Biochemist: The target is the reverse transcriptase zinc-binding domain-containing protein from Cuscuta epithymum.

Target sequence: MDRACTFCYTHIETVAHLFFQCPNTGKIWNEICLWLGVKQHITTLAAAVKCFKKFYAGARIKSKAVRIAMCCTVHTIWKARNKLVFEKKATPSNEIFLQIKLLTYKVLYSLYPPDFITF

Starting nanobody, numbered sequentially: EVQLVESGGGVVQPGGSLRLSCVASRINFDLSIMAWYRQTPGNQRDWLATIDEDGGTKYADSVKGRFTVSRDNAKNTVYLQMNSLRPEDTALYYCRDLLNNYWGQGTLVTVSS

Computed backbone of the complex, before any changes:
Amino acid sequence: MDRACTFCYTHIETVAHLFFQCPNTGKIWNEICLWLGVKQHITTLAAAVKCFKKFYAGARIKSKAVRIAMCCTVHTIWKARNKLVFEKKATPSNEIFLQIKLLTYKVLYSLYPPDFITF
Amino acid sequence: EVQLVESGGGVVQPGGSLRLSCVASRINFDLSIMAWYRQTPGNQRDWLATIDEDGGTKYADSVKGRFTVSRDNAKNTVYLQMNSLRPEDTALYYCRDLLNNYWGQGTLVTVSS
């Protein structure tokens, strides 16, 4: 049984739509990319993987931060979707962005002293 | 704009204790990662401790076991409990909001015999 996207109500919930193509989640991706200085347009999982392999594959802190942030984005969108579906509590988009940023920094600070993180 | 105000600094004898406070405003404090630093004249600020939004903590080796960072989200306040103080702990102590990269003004701690 197909479910409408909980965030927009105008498309069927698919992995591609929910995480990348929904106007609500696309806005979040744009904010994440601005924050990290990622110039590439990410609208699918394949595009994300290709971008990471081509531009952010290395061991530099920024490359790791970009990859970590993208994983945190997917995770946080899923949690926000579940909270809305099962708890009927909407998470404002600015709070979703803050949660992604928070989780990204928590992972980075587990790996590096704070002063090594430069963005 | 985030504002961070440290307090609780002062003069204390070696072996003594002191508790610093940092009150944050204009911040979603529940979703913050807060840190303490210190600075001696002519040197860069040294990281001491971090506390995440869930209360998880991490410490620099130089202060582990002597300093404890804690938070009270109801008061938008982060604390640094400093025990077994030594003359080399004399410094200007700062709190920092790691997500927004804002610093407080600092509070001076002097440990002298």

Structural biologist: All structures and binding outcomes here are computed, not measured.

Biochemist: The nanobody's K58, in CDR2, hydrogen-bonds to the backbone of target Y109. What does K58→W do?

Structural biologist: It is predicted to impair binding. No reliable pose emerges, so the cause is uncertain, though tryptophan lacks lysine's flexible reach.

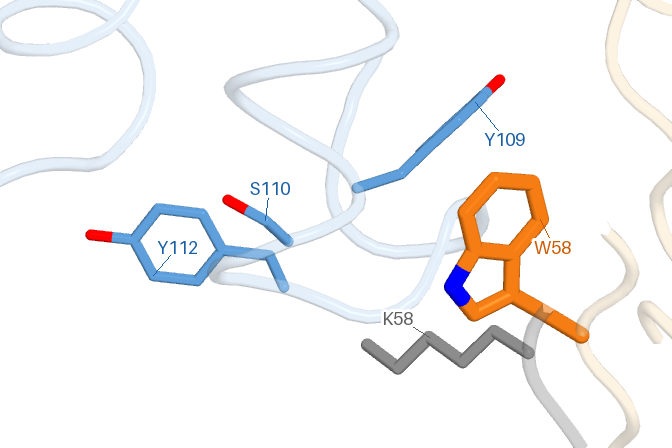
K58→W near target Y109, S110 and Y112, with the old side chain gray, the new orange and target residues blue. The close-ups each come from a single predicted structure, whose polar contacts are dashed; the discussion ignores those that don't recur across predictions.

Biochemist: In CDR1, I33 lies against target L102, Y105 and Y109. What about I33→F?

Structural biologist: It ranks about level. The ring adds target K106, but other contacts with K106 and target D115 disappear, perhaps cancelling the gain.

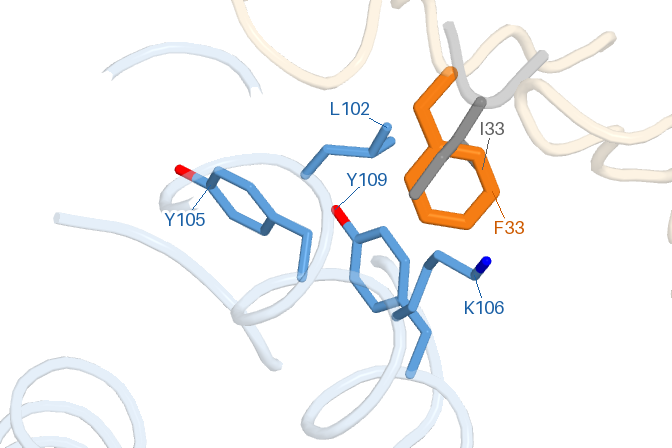
I33→F with target L102, Y105, K106 and Y109.

Biochemist: Suppose D52→K, K58→L and R96→W come together? The original residues touch target K106, Y109 and D115, respectively.

Structural biologist: That mutant ranks far lower, with no dependable pose. Placing lysine near lysine and removing the R96 salt bridge could both hurt, but their effects are inseparable.

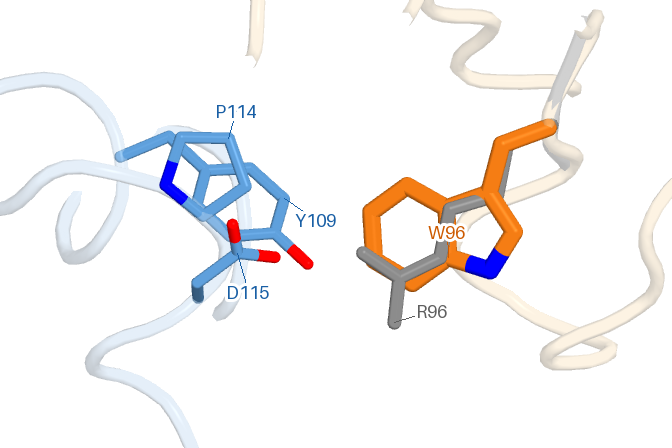
R96→W overlaid on the earlier design's pose, with target Y109, P114 and D115.

Biochemist: CDR1's L31 contacts target E95 and L98. How does L31→D fare?

Structural biologist: Predicted binding is essentially unchanged. Aspartate touches target L102 instead, suggesting this position tolerates some variation. The starting design remains the current lead.

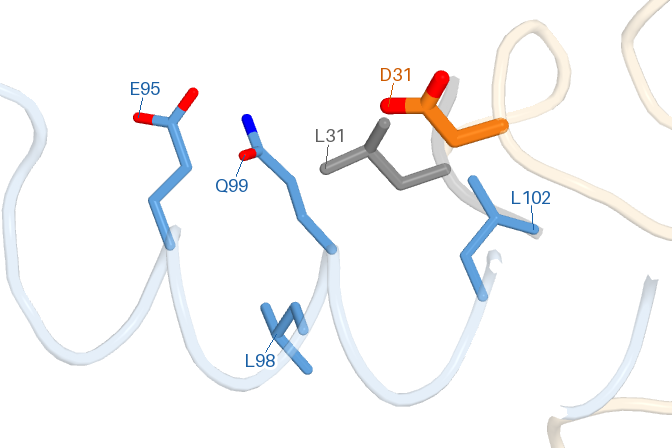
L31→D with target E95, L98, Q99 and L102.

Biochemist: In CDR3, L99 rests on target L102 and Y105, and its backbone hydrogen-bonds to target K101. And L99→V?

Structural biologist: It outperforms in silico and becomes the current lead. Valine nestles against all three without that bond, while the nanobody's L98 gains a backbone hydrogen bond to target Y109. A shorter side chain may seat the loop better.

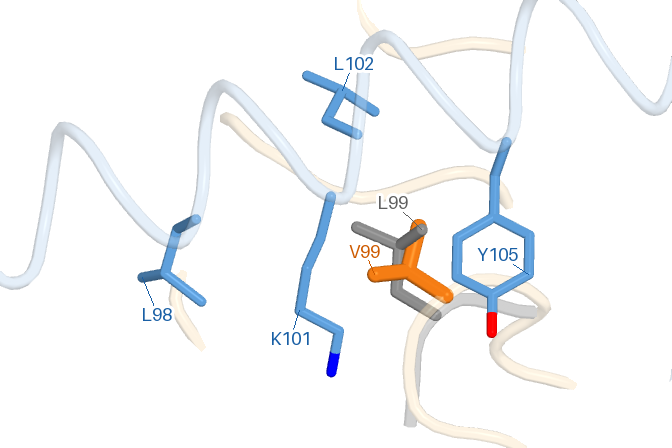
L99→V with target L98, K101, L102 and Y105.

Biochemist: That nanobody L98 also leans on target Y109 and P114. What happens with L98→F?

Structural biologist: The mutant is a poorer predicted binder. The ring meets target Y105, P114 and I117, losing Y109. It may crowd the nanobody's I33, which loses Y105.

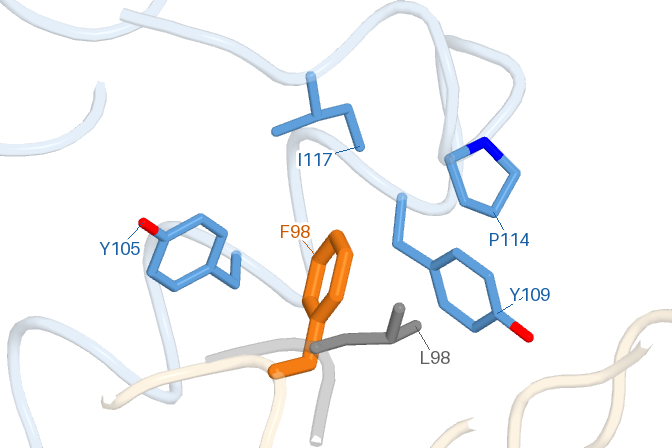
Nanobody L98→F with target Y105, Y109, P114 and I117.

Biochemist: What about V99→T, where valine touches target K101, L102 and Y105?

Structural biologist: It ranks lower. Threonine keeps only K101. Its shape resembles valine's, so its hydroxyl probably suits this hydrophobic patch poorly.

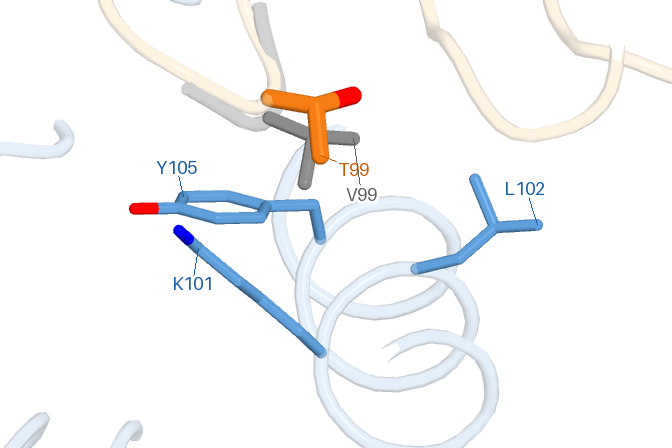
V99→T with target K101, L102 and Y105.

Biochemist: CDR2's D52 sits against target K106. Does D52→E matter?

Structural biologist: It is predicted to improve binding and joins the current lead. Glutamate forms a salt bridge with K106, presumably because the extra carbon brings its charge within reach.

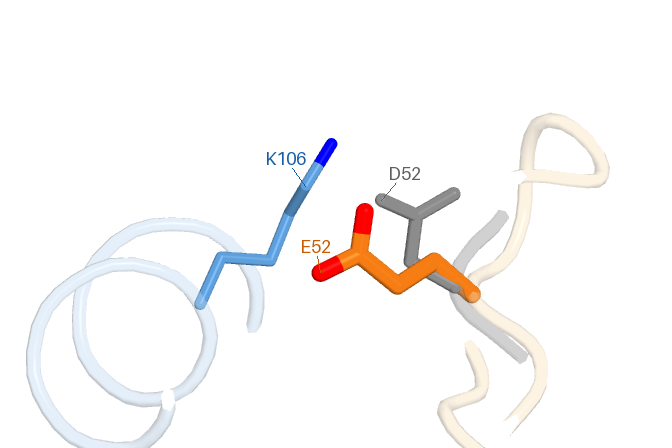
D52→E with target K106.

Biochemist: L31 now touches target L98, Q99 and L102, while E52 and D54 pair with target K106. How about L31→T, E52→D and D54→E together?

Structural biologist: They underperform badly in silico. T31 retains only L102, and D52 hardly reaches K106, though E54 keeps its salt bridge. Undoing D52→E probably contributes, but no mutation is isolated.

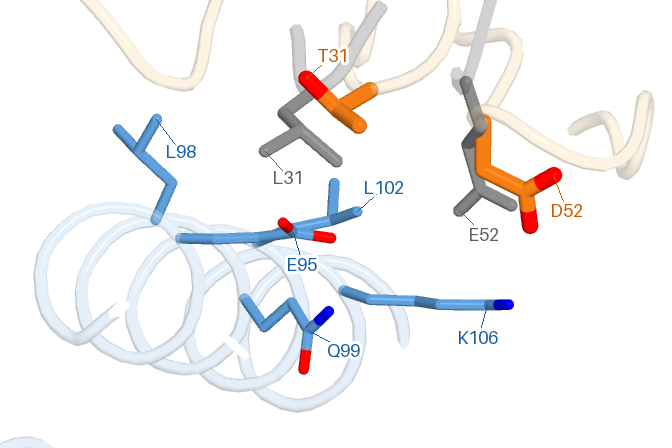
L31→T and E52→D with target E95, L98, Q99, L102 and K106.

Biochemist: CDR1's S32 only grazes target L102. What comes of S32→Y?

Structural biologist: A much poorer predicted binder. Tyrosine merely brushes target L98, and the contacts don't explain so large a drop.

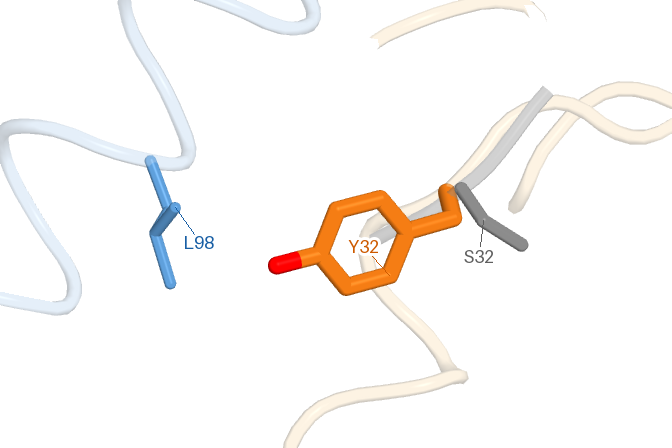
S32→Y with target L98.

Biochemist: And the nanobody's L98→F with E52 present? The leucine still touches target Y109 and P114.

Structural biologist: It ranks far lower. The ring contacts target Y105, Y109 and I117, but nanobody I33 loses Y105 and K106, and R96 loses its salt bridge to target D115. The bulk seems to unsettle its neighbours.

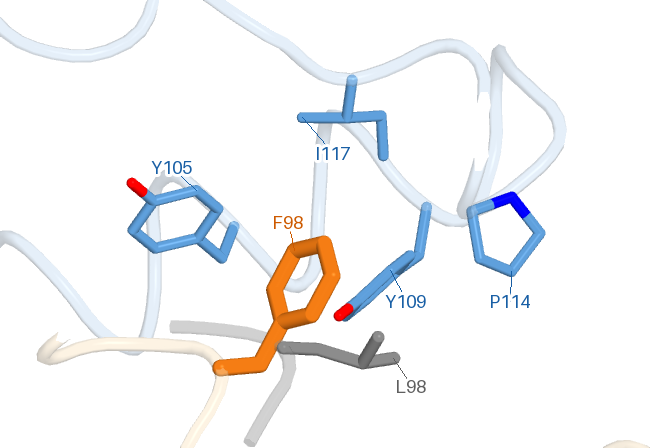
Nanobody L98→F with target Y105, Y109, P114 and I117.

Biochemist: I33 currently spans target L102, Y105, K106 and Y109. What does I33→V give?

Structural biologist: It underperforms in silico. Valine scarcely reaches L102 and K106 and misses both tyrosines, so it is probably too small.

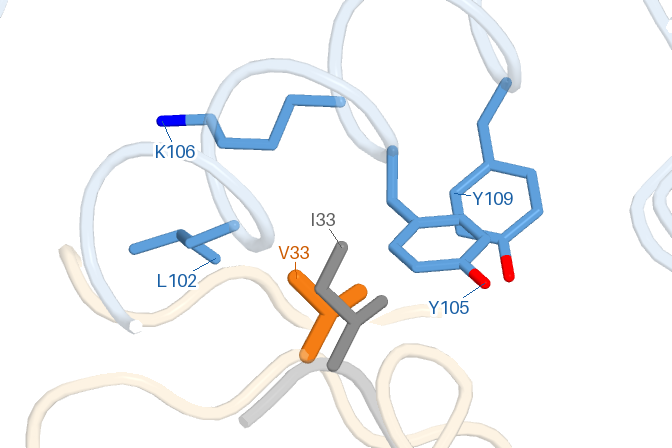
I33→V with target L102, Y105, K106 and Y109.

Biochemist: Take I33→F, K58→W and L98→F together. I33 covers those same four residues, K58 skims target Y109, and nanobody L98 touches target Y109 and P114.

Structural biologist: This is a better predicted binder, and all three enter the current lead. F33 keeps the four contacts, F98 settles on target Y105, and W58 lies against Y109, which nanobody T50 now hydrogen-bonds. R96 loses its salt bridge. None of these mutations helps singly in earlier backgrounds, so the rings may fit cooperatively around the target's tyrosines.

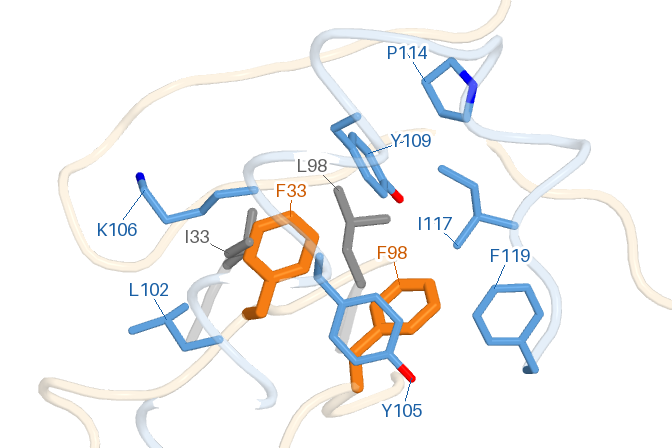
Nanobody I33→F and L98→F with target L102, Y105, K106, Y109, P114, I117 and F119.

Biochemist: E53 and D54 form salt bridges with target K106, E53 also touches target L102, and R96 now hydrogen-bonds to target F119's backbone. What about E53→I, D54→S and R96→F?

Structural biologist: The mutant ranks much lower and has no trustworthy pose. Removing three charged groups probably costs those polar links, though none can be singled out.

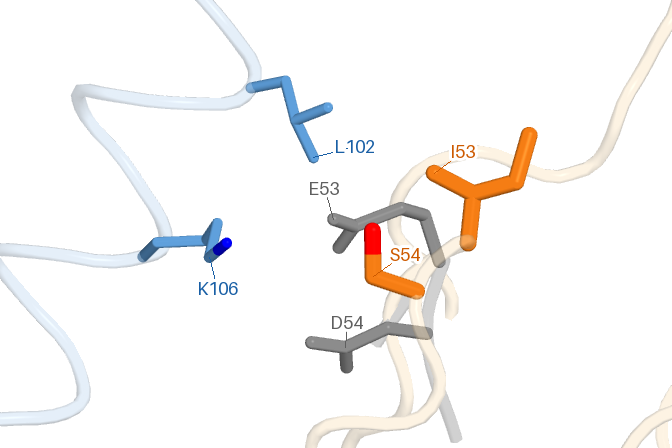
E53→I and D54→S with target L102 and K106.

Biochemist: CDR3's N100 makes only glancing contact with target L98 and K101. And N100→H?

Structural biologist: It ranks higher and is carried into the current lead. Histidine rests on target L98, and nanobody F98 gains a backbone hydrogen bond to target K101. The ring probably covers the leucine better than an amide does.

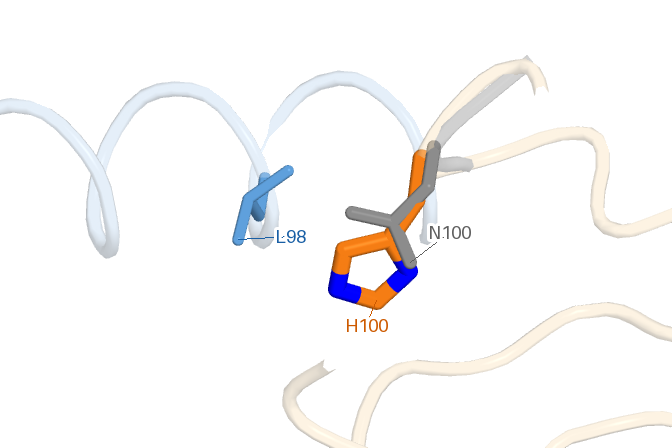
N100→H with target L98.

Biochemist: Consider D54→A, W58→F and R96→Q. D54 pairs with target K106, W58 covers target Y109 and P114, and R96 bonds to the backbone of target T118 and F119.

Structural biologist: The combination is predicted to impair binding. F58 keeps both contacts, but A54 and Q96 make no stable ones, and nanobody E52 loses its salt bridge. The lost polar links are plausible causes, though untested separately.

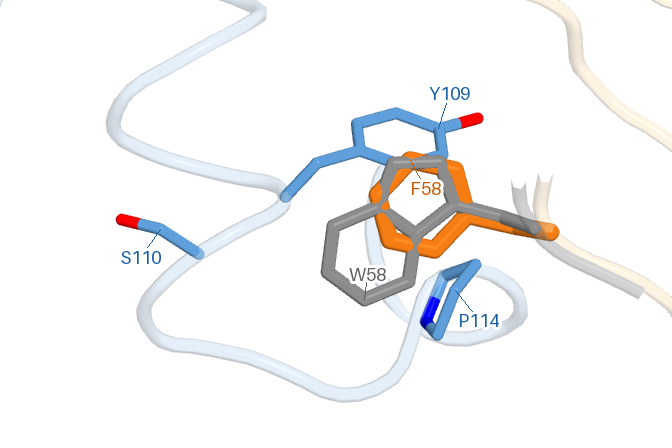
W58→F with target Y109, S110 and P114.

Biochemist: Which design comes out best overall?

Structural biologist: The one carrying I33→F, D52→E, K58→W, L98→F, L99→V and N100→H. It is a far better predicted binder than the start, with a confidently modelled interface.

Its sequence: EVQLVESGGGVVQPGGSLRLSCVASRINFDLSFMAWYRQTPGNQRDWLATIEEDGGTWYADSVKGRFTVSRDNAKNTVYLQMNSLRPEDTALYYCRDFVHNYWGQGTLVTVSS

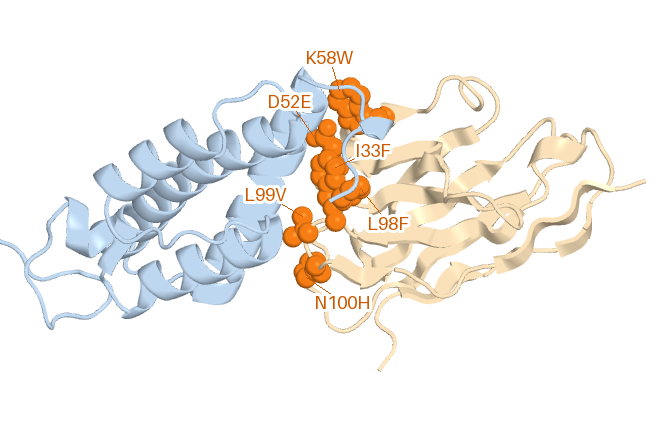
The final complex, with the target pale blue, the nanobody pale orange and side chains that differ from the start as orange spheres.

Biochemist: So what does this target want from a binder?

Structural biologist: The predictions favor hydrophobic cover along the target helix bearing L98, L102, Y105 and Y109, with acids around its K106. On the nanobody, that means a large hydrophobe at 33, compact valine at 99, histidine at 100, glutamate at 52 and retained acids at 53 and 54. Aromatics at 33, 58 and 98 are favored as a set. Framework W47 covers target P114 and D115, while the nanobody's R96 reaches the backbone of the target's tail.

The predictions disfavor shrinking nanobody position 33, threonine at 99, tyrosine at 32, and a lone ring added at 58 or 98. They also argue against combinations that strip the CDR2 acids and R96.